Student: The target is pyridoxamine 5'-phosphate oxidase from the Terrabacteria group.

Target sequence: MSGDLRDVLRALPGFPPSLPELSVEEAPEDPTVLFRRWLNDAIAEGSRQPHAFDLLTLRPDGAPVGRVLIVKEIDGRGVHFSTHESSRKGAHLAANPVASMLFFWRESGRSVRLTGTVDSLSDEESARDWEQRPNYDGAPNPDWRLYALAPTEAEFMQAREDRRHVRVEYLLGADGWSRGHVTTPAG

Starting nanobody, numbered sequentially along its chain: QVQLVESGGGLVQAGGSLRLSCAASGFTYSLTAMAWFRRAPGKEREFVAAIRVAASLPFYTDSVKGRFTISRDHAKNTVSLQMNSLRPEDTAVYYCAAQERKSKVSNEEKYDYWGQGTRVTVSA

Tutor: Every structure and outcome here is predicted, and none comes from measurement.

Student: Is a variant with the binder swaps Arg52Ile and Ala54Trp likely to gain or lose affinity?

Tutor: It is predicted to lose a great deal. In the starting CDR2, Arg52 lies against target Leu172 and hydrogen-bonds to the backbone of Gly173 and Ala174, while binder Ala54 touches target Arg77. The variant has no reliable pose. Isoleucine cannot make those side-chain bonds and tryptophan may be too bulky, so either could be responsible. The starting design remains the parent.

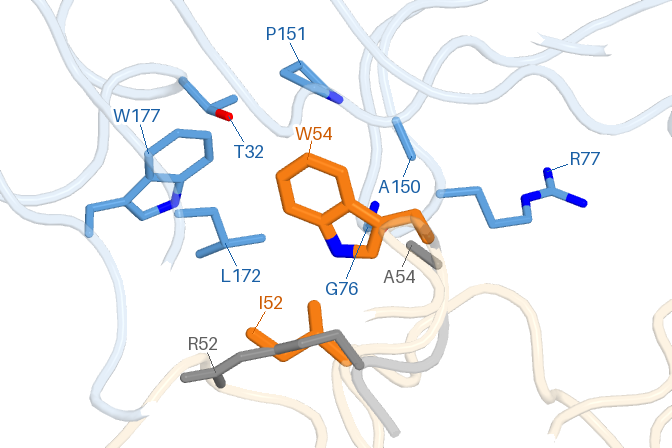
Arg52Ile and Ala54Trp near target Arg77, Leu172 and Trp177, with old side chains gray, new ones orange and target residues blue. Throughout, dashed lines are the polar contacts of just the one model drawn; the text follows the consensus of the predictions, so the two can differ.

Student: Does Ala54Asp with Val105Ser bind more tightly or more loosely than the parent?

Tutor: Far more loosely, by prediction. The parent's Val105, in CDR3, rests on target Ala174, and their backbones share a hydrogen bond. Serine offers less nonpolar surface, and aspartate may be hard to accommodate at 54 despite the nearby target Arg77. Without a trustworthy pose, both explanations are tentative.

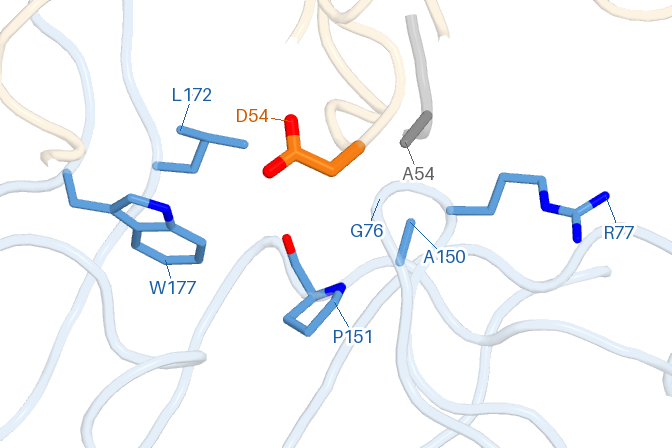
Ala54Asp laid onto the parent's pose, near target Gly76, Arg77 and Ala150.

Student: What affinity change is expected for Arg52Tyr?

Tutor: An increase. Tyrosine keeps the contact with target Leu172 and the hydrogen bond to the backbone of Gly173, and it bonds to the backbone of Gly176 in place of Ala174. Its ring probably suits the leucine while holding the hydroxyl within reach of the target loop. This variant becomes the parent.

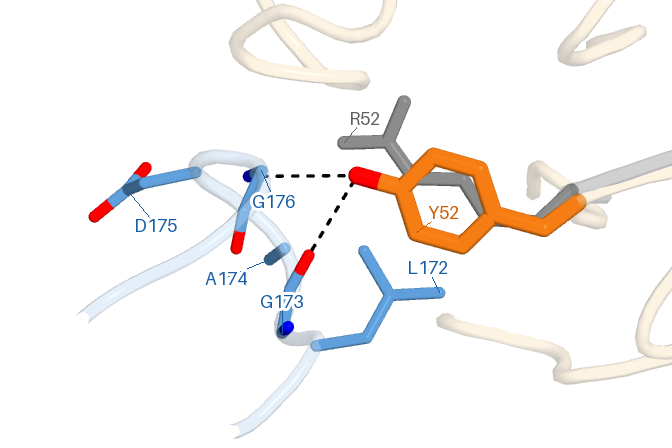
Arg52Tyr beside the target stretch from Leu172 to Gly176.

Student: Does Ser56Gly with Lys104Ser tend to improve or spoil binding?

Tutor: It improves predicted binding. In CDR3, Lys104 leans on target Asp175, and serine replaces that contact with a hydrogen bond. Binder position 56, in CDR2, has no lasting target contact before or after, though glycine might let the loop bend more easily. Neither swap can take the credit alone, and both carry forward.

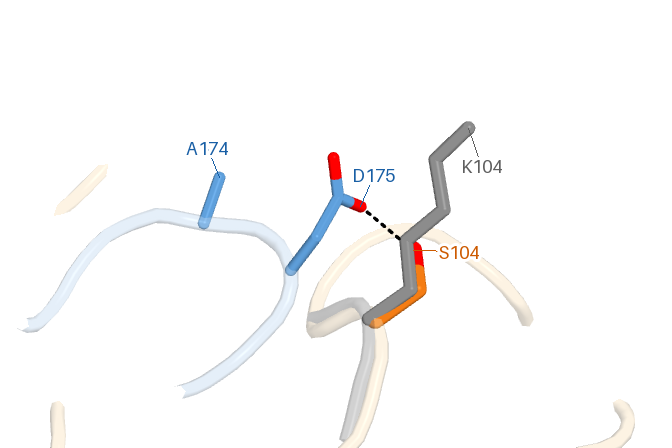
Lys104Ser beside target Ala174 and Asp175.

Student: Would Lys102Val with Ser104Lys strengthen the binder's grip?

Tutor: Yes, the modelled grip strengthens. In CDR3, Lys102 touches target Leu172, whereas valine settles against Gly176 and Trp177, a plausible home for a compact nonpolar group. The restored binder Lys104 now forms a salt bridge with target Asp175 as well as resting on it. Framework His74 loses a hydrogen bond to target Asp119, but the paired swaps apparently outweigh that. The parent now carries Tyr52, Gly56 and Val102, with lysine back at 104.

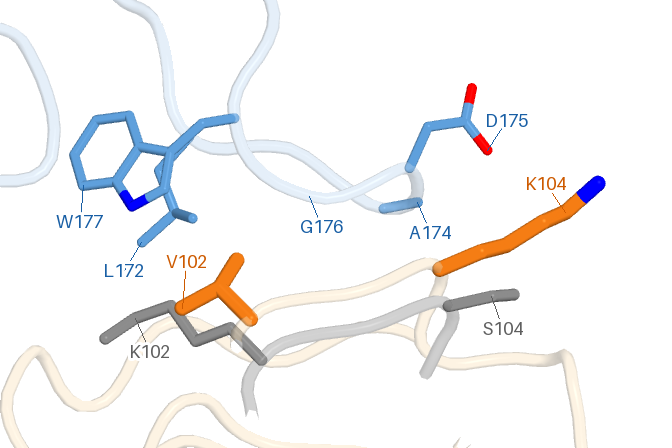
Lys102Val and Ser104Lys with target Leu172, Asp175, Gly176 and Trp177.

Student: Is Arg101Asn likely to gain or lose affinity?

Tutor: Likely neither; predicted affinity holds. Arg101 in CDR3 forms a salt bridge with target Glu29, while asparagine finds no steady partner. The bridge may be worth little, as often happens when water competes for the charges. The parent keeps arginine.

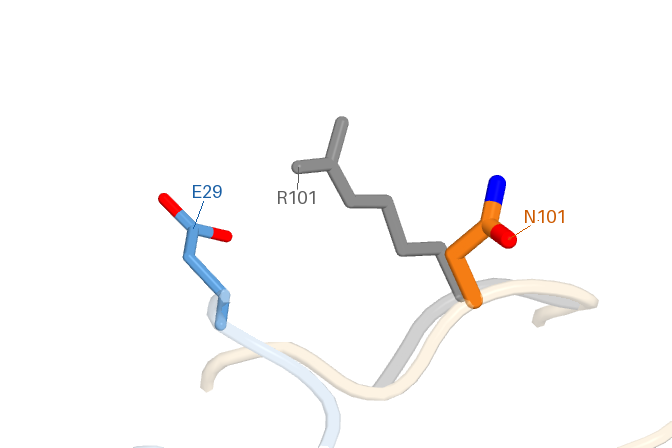
Arg101Asn and target Glu29.

Student: Does Ala55Val bind more tightly or more loosely?

Tutor: Much more loosely, in the prediction. This CDR2 residue keeps its backbone hydrogen bond to target Thr117, and valine adds contacts with Ala150 and Thr152 on a target strand. Those contacts do not explain the loss. Branching close to the backbone might strain the binder loop.

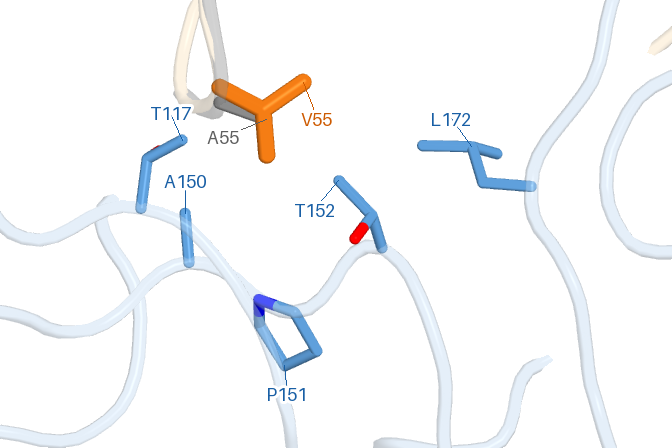
Ala55Val among target Thr117, Ala150 and Thr152.

Student: What is the expected affinity change for Val105Tyr?

Tutor: A large decrease. Tyrosine still touches target Ala174, but the hydrogen bond between their backbones is absent in this variant. The large ring may fit against this loop less comfortably than valine does.

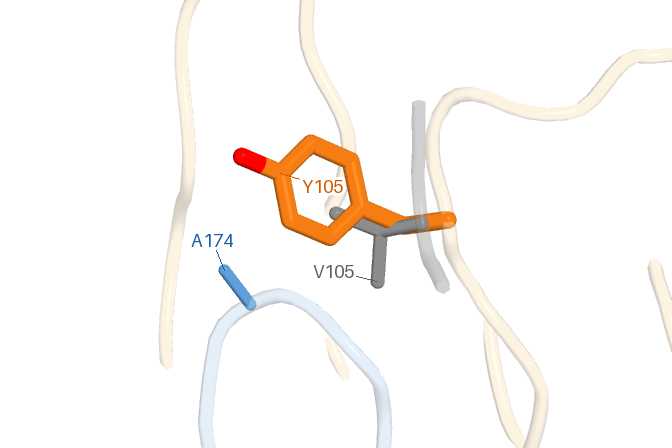
Val105Tyr beside target Ala174.

Student: Does Ala54Gly with Ala55Pro improve or spoil binding?

Tutor: It seems to do neither in the predictions. Glycine gives up alanine's contact with target Arg77 and only grazes Asp119 and Ala150. Proline preserves the backbone bond to target Thr117 and reaches Ala150 and Thr152. Valine reaches them too, so touching that strand cannot alone decide the outcome. Proline's shape or the neighboring glycine may make the difference. The parent stays as it is.

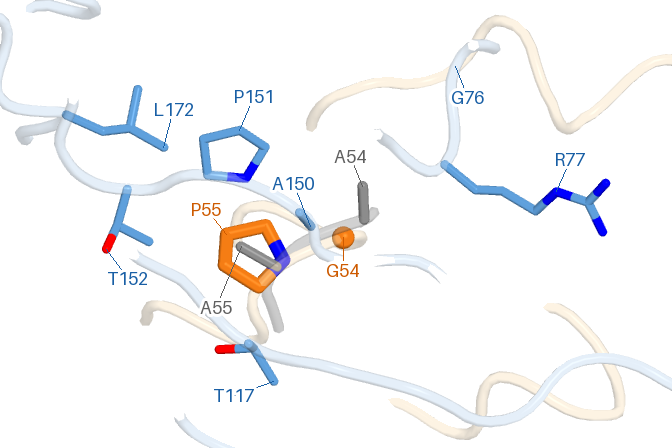
Ala54Gly and Ala55Pro near target Arg77, Thr117, Ala150 and Thr152.

Student: Would Tyr52Asp with Val105Tyr strengthen the grip?

Tutor: No, the computed grip weakens sharply. Aspartate still meets target Leu172 but loses the bonds to the backbone of Gly173 and Gly176, and it puts a charge beside a nonpolar side chain. Here binder Tyr105 keeps the backbone bond with target Ala174 and spreads across Leu172, Gly173 and Ala174, which does not rescue the variant. Since Val105Tyr is already costly alone, aspartate's share is uncertain.

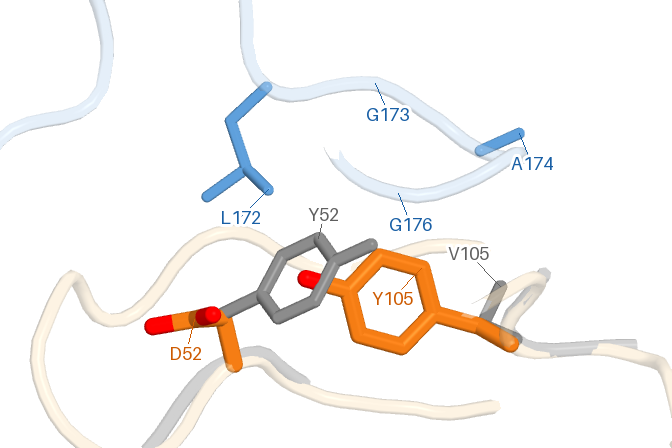
Tyr52Asp and Val105Tyr with target Leu172, Gly173, Ala174 and Gly176.

Student: Is Phe59Arg with Lys104Tyr likely to gain or lose affinity?

Tutor: A heavy loss is predicted. The parent's Phe59, in CDR2, covers target Gly173 and Ala174, and its Lys104 pairs with target Asp175. The variant cannot be placed with confidence. Arginine probably suits that small uncharged patch less well than a flat ring, and tyrosine cannot form the salt bridge, but the two effects are not separated.

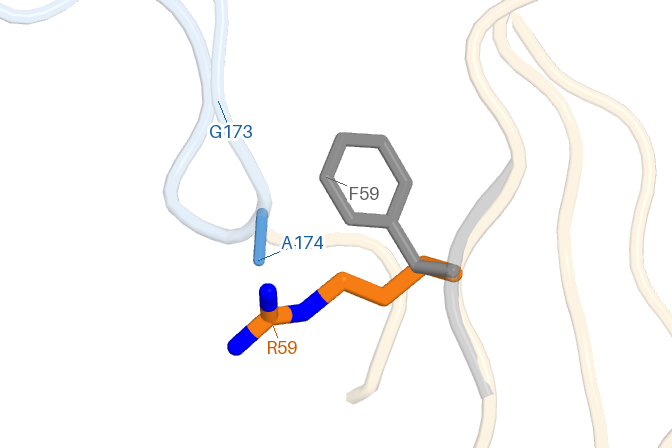
Phe59Arg laid onto the parent's pose beside target Gly173 and Ala174.

Student: Does Ser103Asp bind more tightly or more loosely?

Tutor: Neither; it is predicted to bind about as well. Either residue at this CDR3 position only brushes target Ala174, Asp175 and Gly176, which may be why the negative charge is tolerated. Binder His74 gains contact and a hydrogen bond with target Asp119, without evident benefit. The swap is not kept.

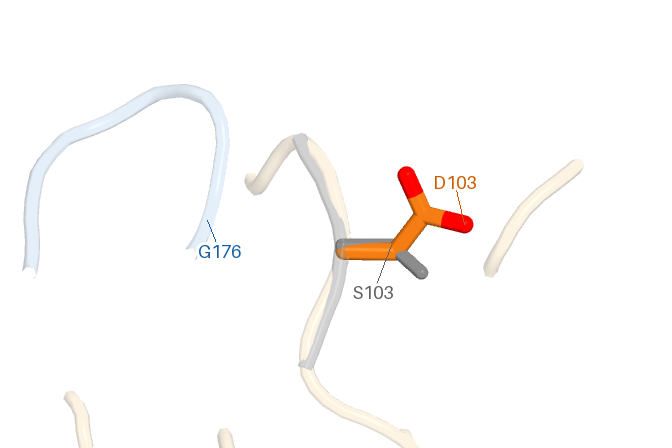
Ser103Asp near target Gly176.

Student: What affinity change is expected for Tyr52Phe with Lys104Asp?

Tutor: A large decrease, and no dependable pose emerges. Phenylalanine lacks the hydroxyl that bonds to the backbone of target Gly173 and Gly176. Aspartate at 104 would confront target Asp175 with a like charge where the parent has a salt bridge. Either swap, or both, could account for the drop.

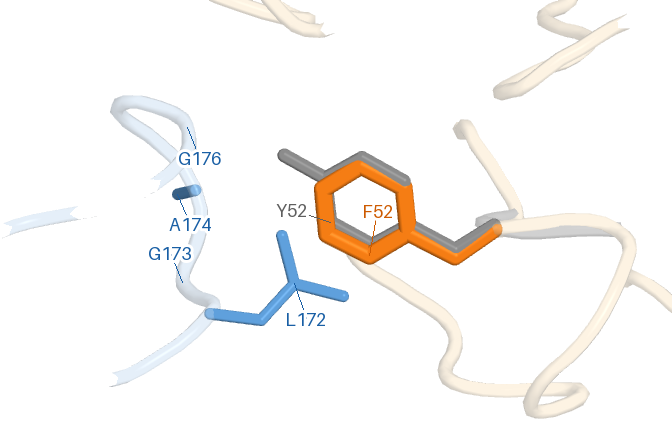
Tyr52Phe laid onto the parent's pose near target Leu172, Gly173 and Gly176.

Student: Does Thr32Phe with Arg101Thr improve or spoil binding?

Tutor: It spoils predicted binding. Binder Thr32, in CDR1, has no stable target contact, while phenylalanine reaches target Leu172. Threonine at 101 drops the bridge to target Glu29. Elsewhere, binder His74 gains contact and a hydrogen bond with target Asp119, and binder Tyr29 loses its hydrogen bond to target Arg77. Because Arg101Asn sheds the same bridge harmlessly, the new ring may be disturbing CDR1, though no variant isolates it.

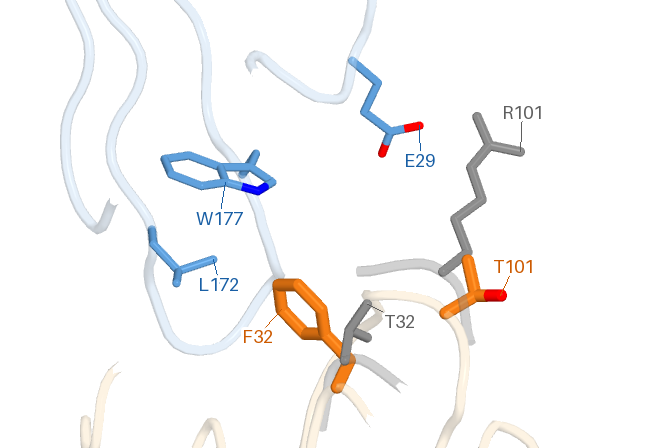
Thr32Phe and Arg101Thr with target Glu29, Leu172 and Trp177.

Student: Would Tyr52Thr strengthen the grip?

Tutor: No, the modelled grip is far weaker, and the pose is uncertain. Threonine has a hydroxyl but is probably too short to cover target Leu172 and reach the backbone of Gly173 and Gly176 as tyrosine does. The parent keeps Tyr52.

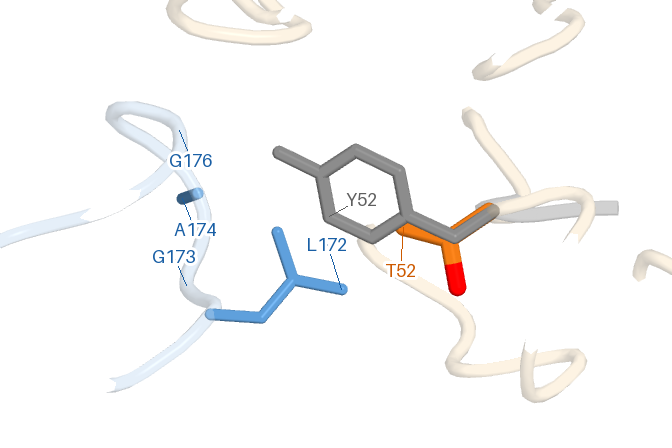
Tyr52Thr laid onto the parent's pose near target Leu172, Gly173 and Gly176.

Student: Which design is best overall?

Tutor: The one carrying Arg52Tyr, Ser56Gly and Lys102Val. It is predicted to bind far better than the start, with a confidently modelled interface.

Final sequence: QVQLVESGGGLVQAGGSLRLSCAASGFTYSLTAMAWFRRAPGKEREFVAAIYVAAGLPFYTDSVKGRFTISRDHAKNTVSLQMNSLRPEDTAVYYCAAQERVSKVSNEEKYDYWGQGTRVTVSA

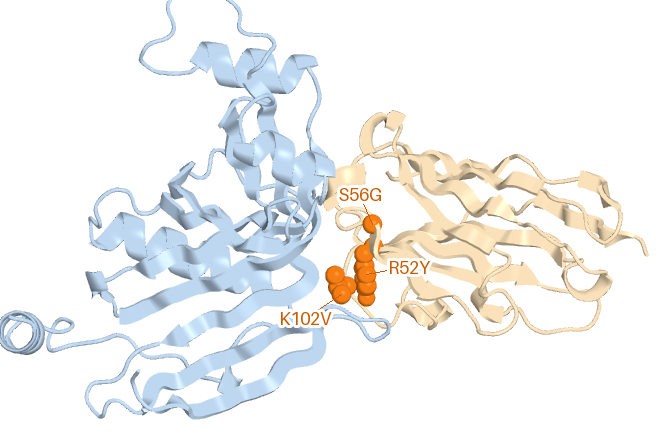
The whole final complex, with the target pale blue, the binder pale orange and side chains that differ from the start as orange spheres.

Student: What does this target want from a binder?

Tutor: The predictions favor a close fit around the target stretch from Leu172 to Trp177. In CDR2, that means tyrosine at 52, offering both a ring and a far-reaching hydroxyl, with nonpolar Leu57 on target Leu172 and Phe59 on target Gly173 and Ala174. In CDR3, they favor compact nonpolar valines at 102 and 105 and, alongside Val102, a positive lysine at 104 facing target Asp175.

Around that core, small binder residues Ala54 and Ala55 meet target Arg77 and Thr117. Binder Tyr29 and His74 also contact Arg77, and framework Arg72 pairs with target Asp119, though no swap probes those binder positions. Binder positions 101 and 103 appear more forgiving.

The predictions disfavor threonine at 52, valine at 55 and tyrosine at 105. With less certainty, since the swaps come in pairs, they also argue against isoleucine, aspartate or phenylalanine at 52, bulk or negative charge at 54, arginine at 59, aspartate or tyrosine at 104, serine at 105 and phenylalanine at 32.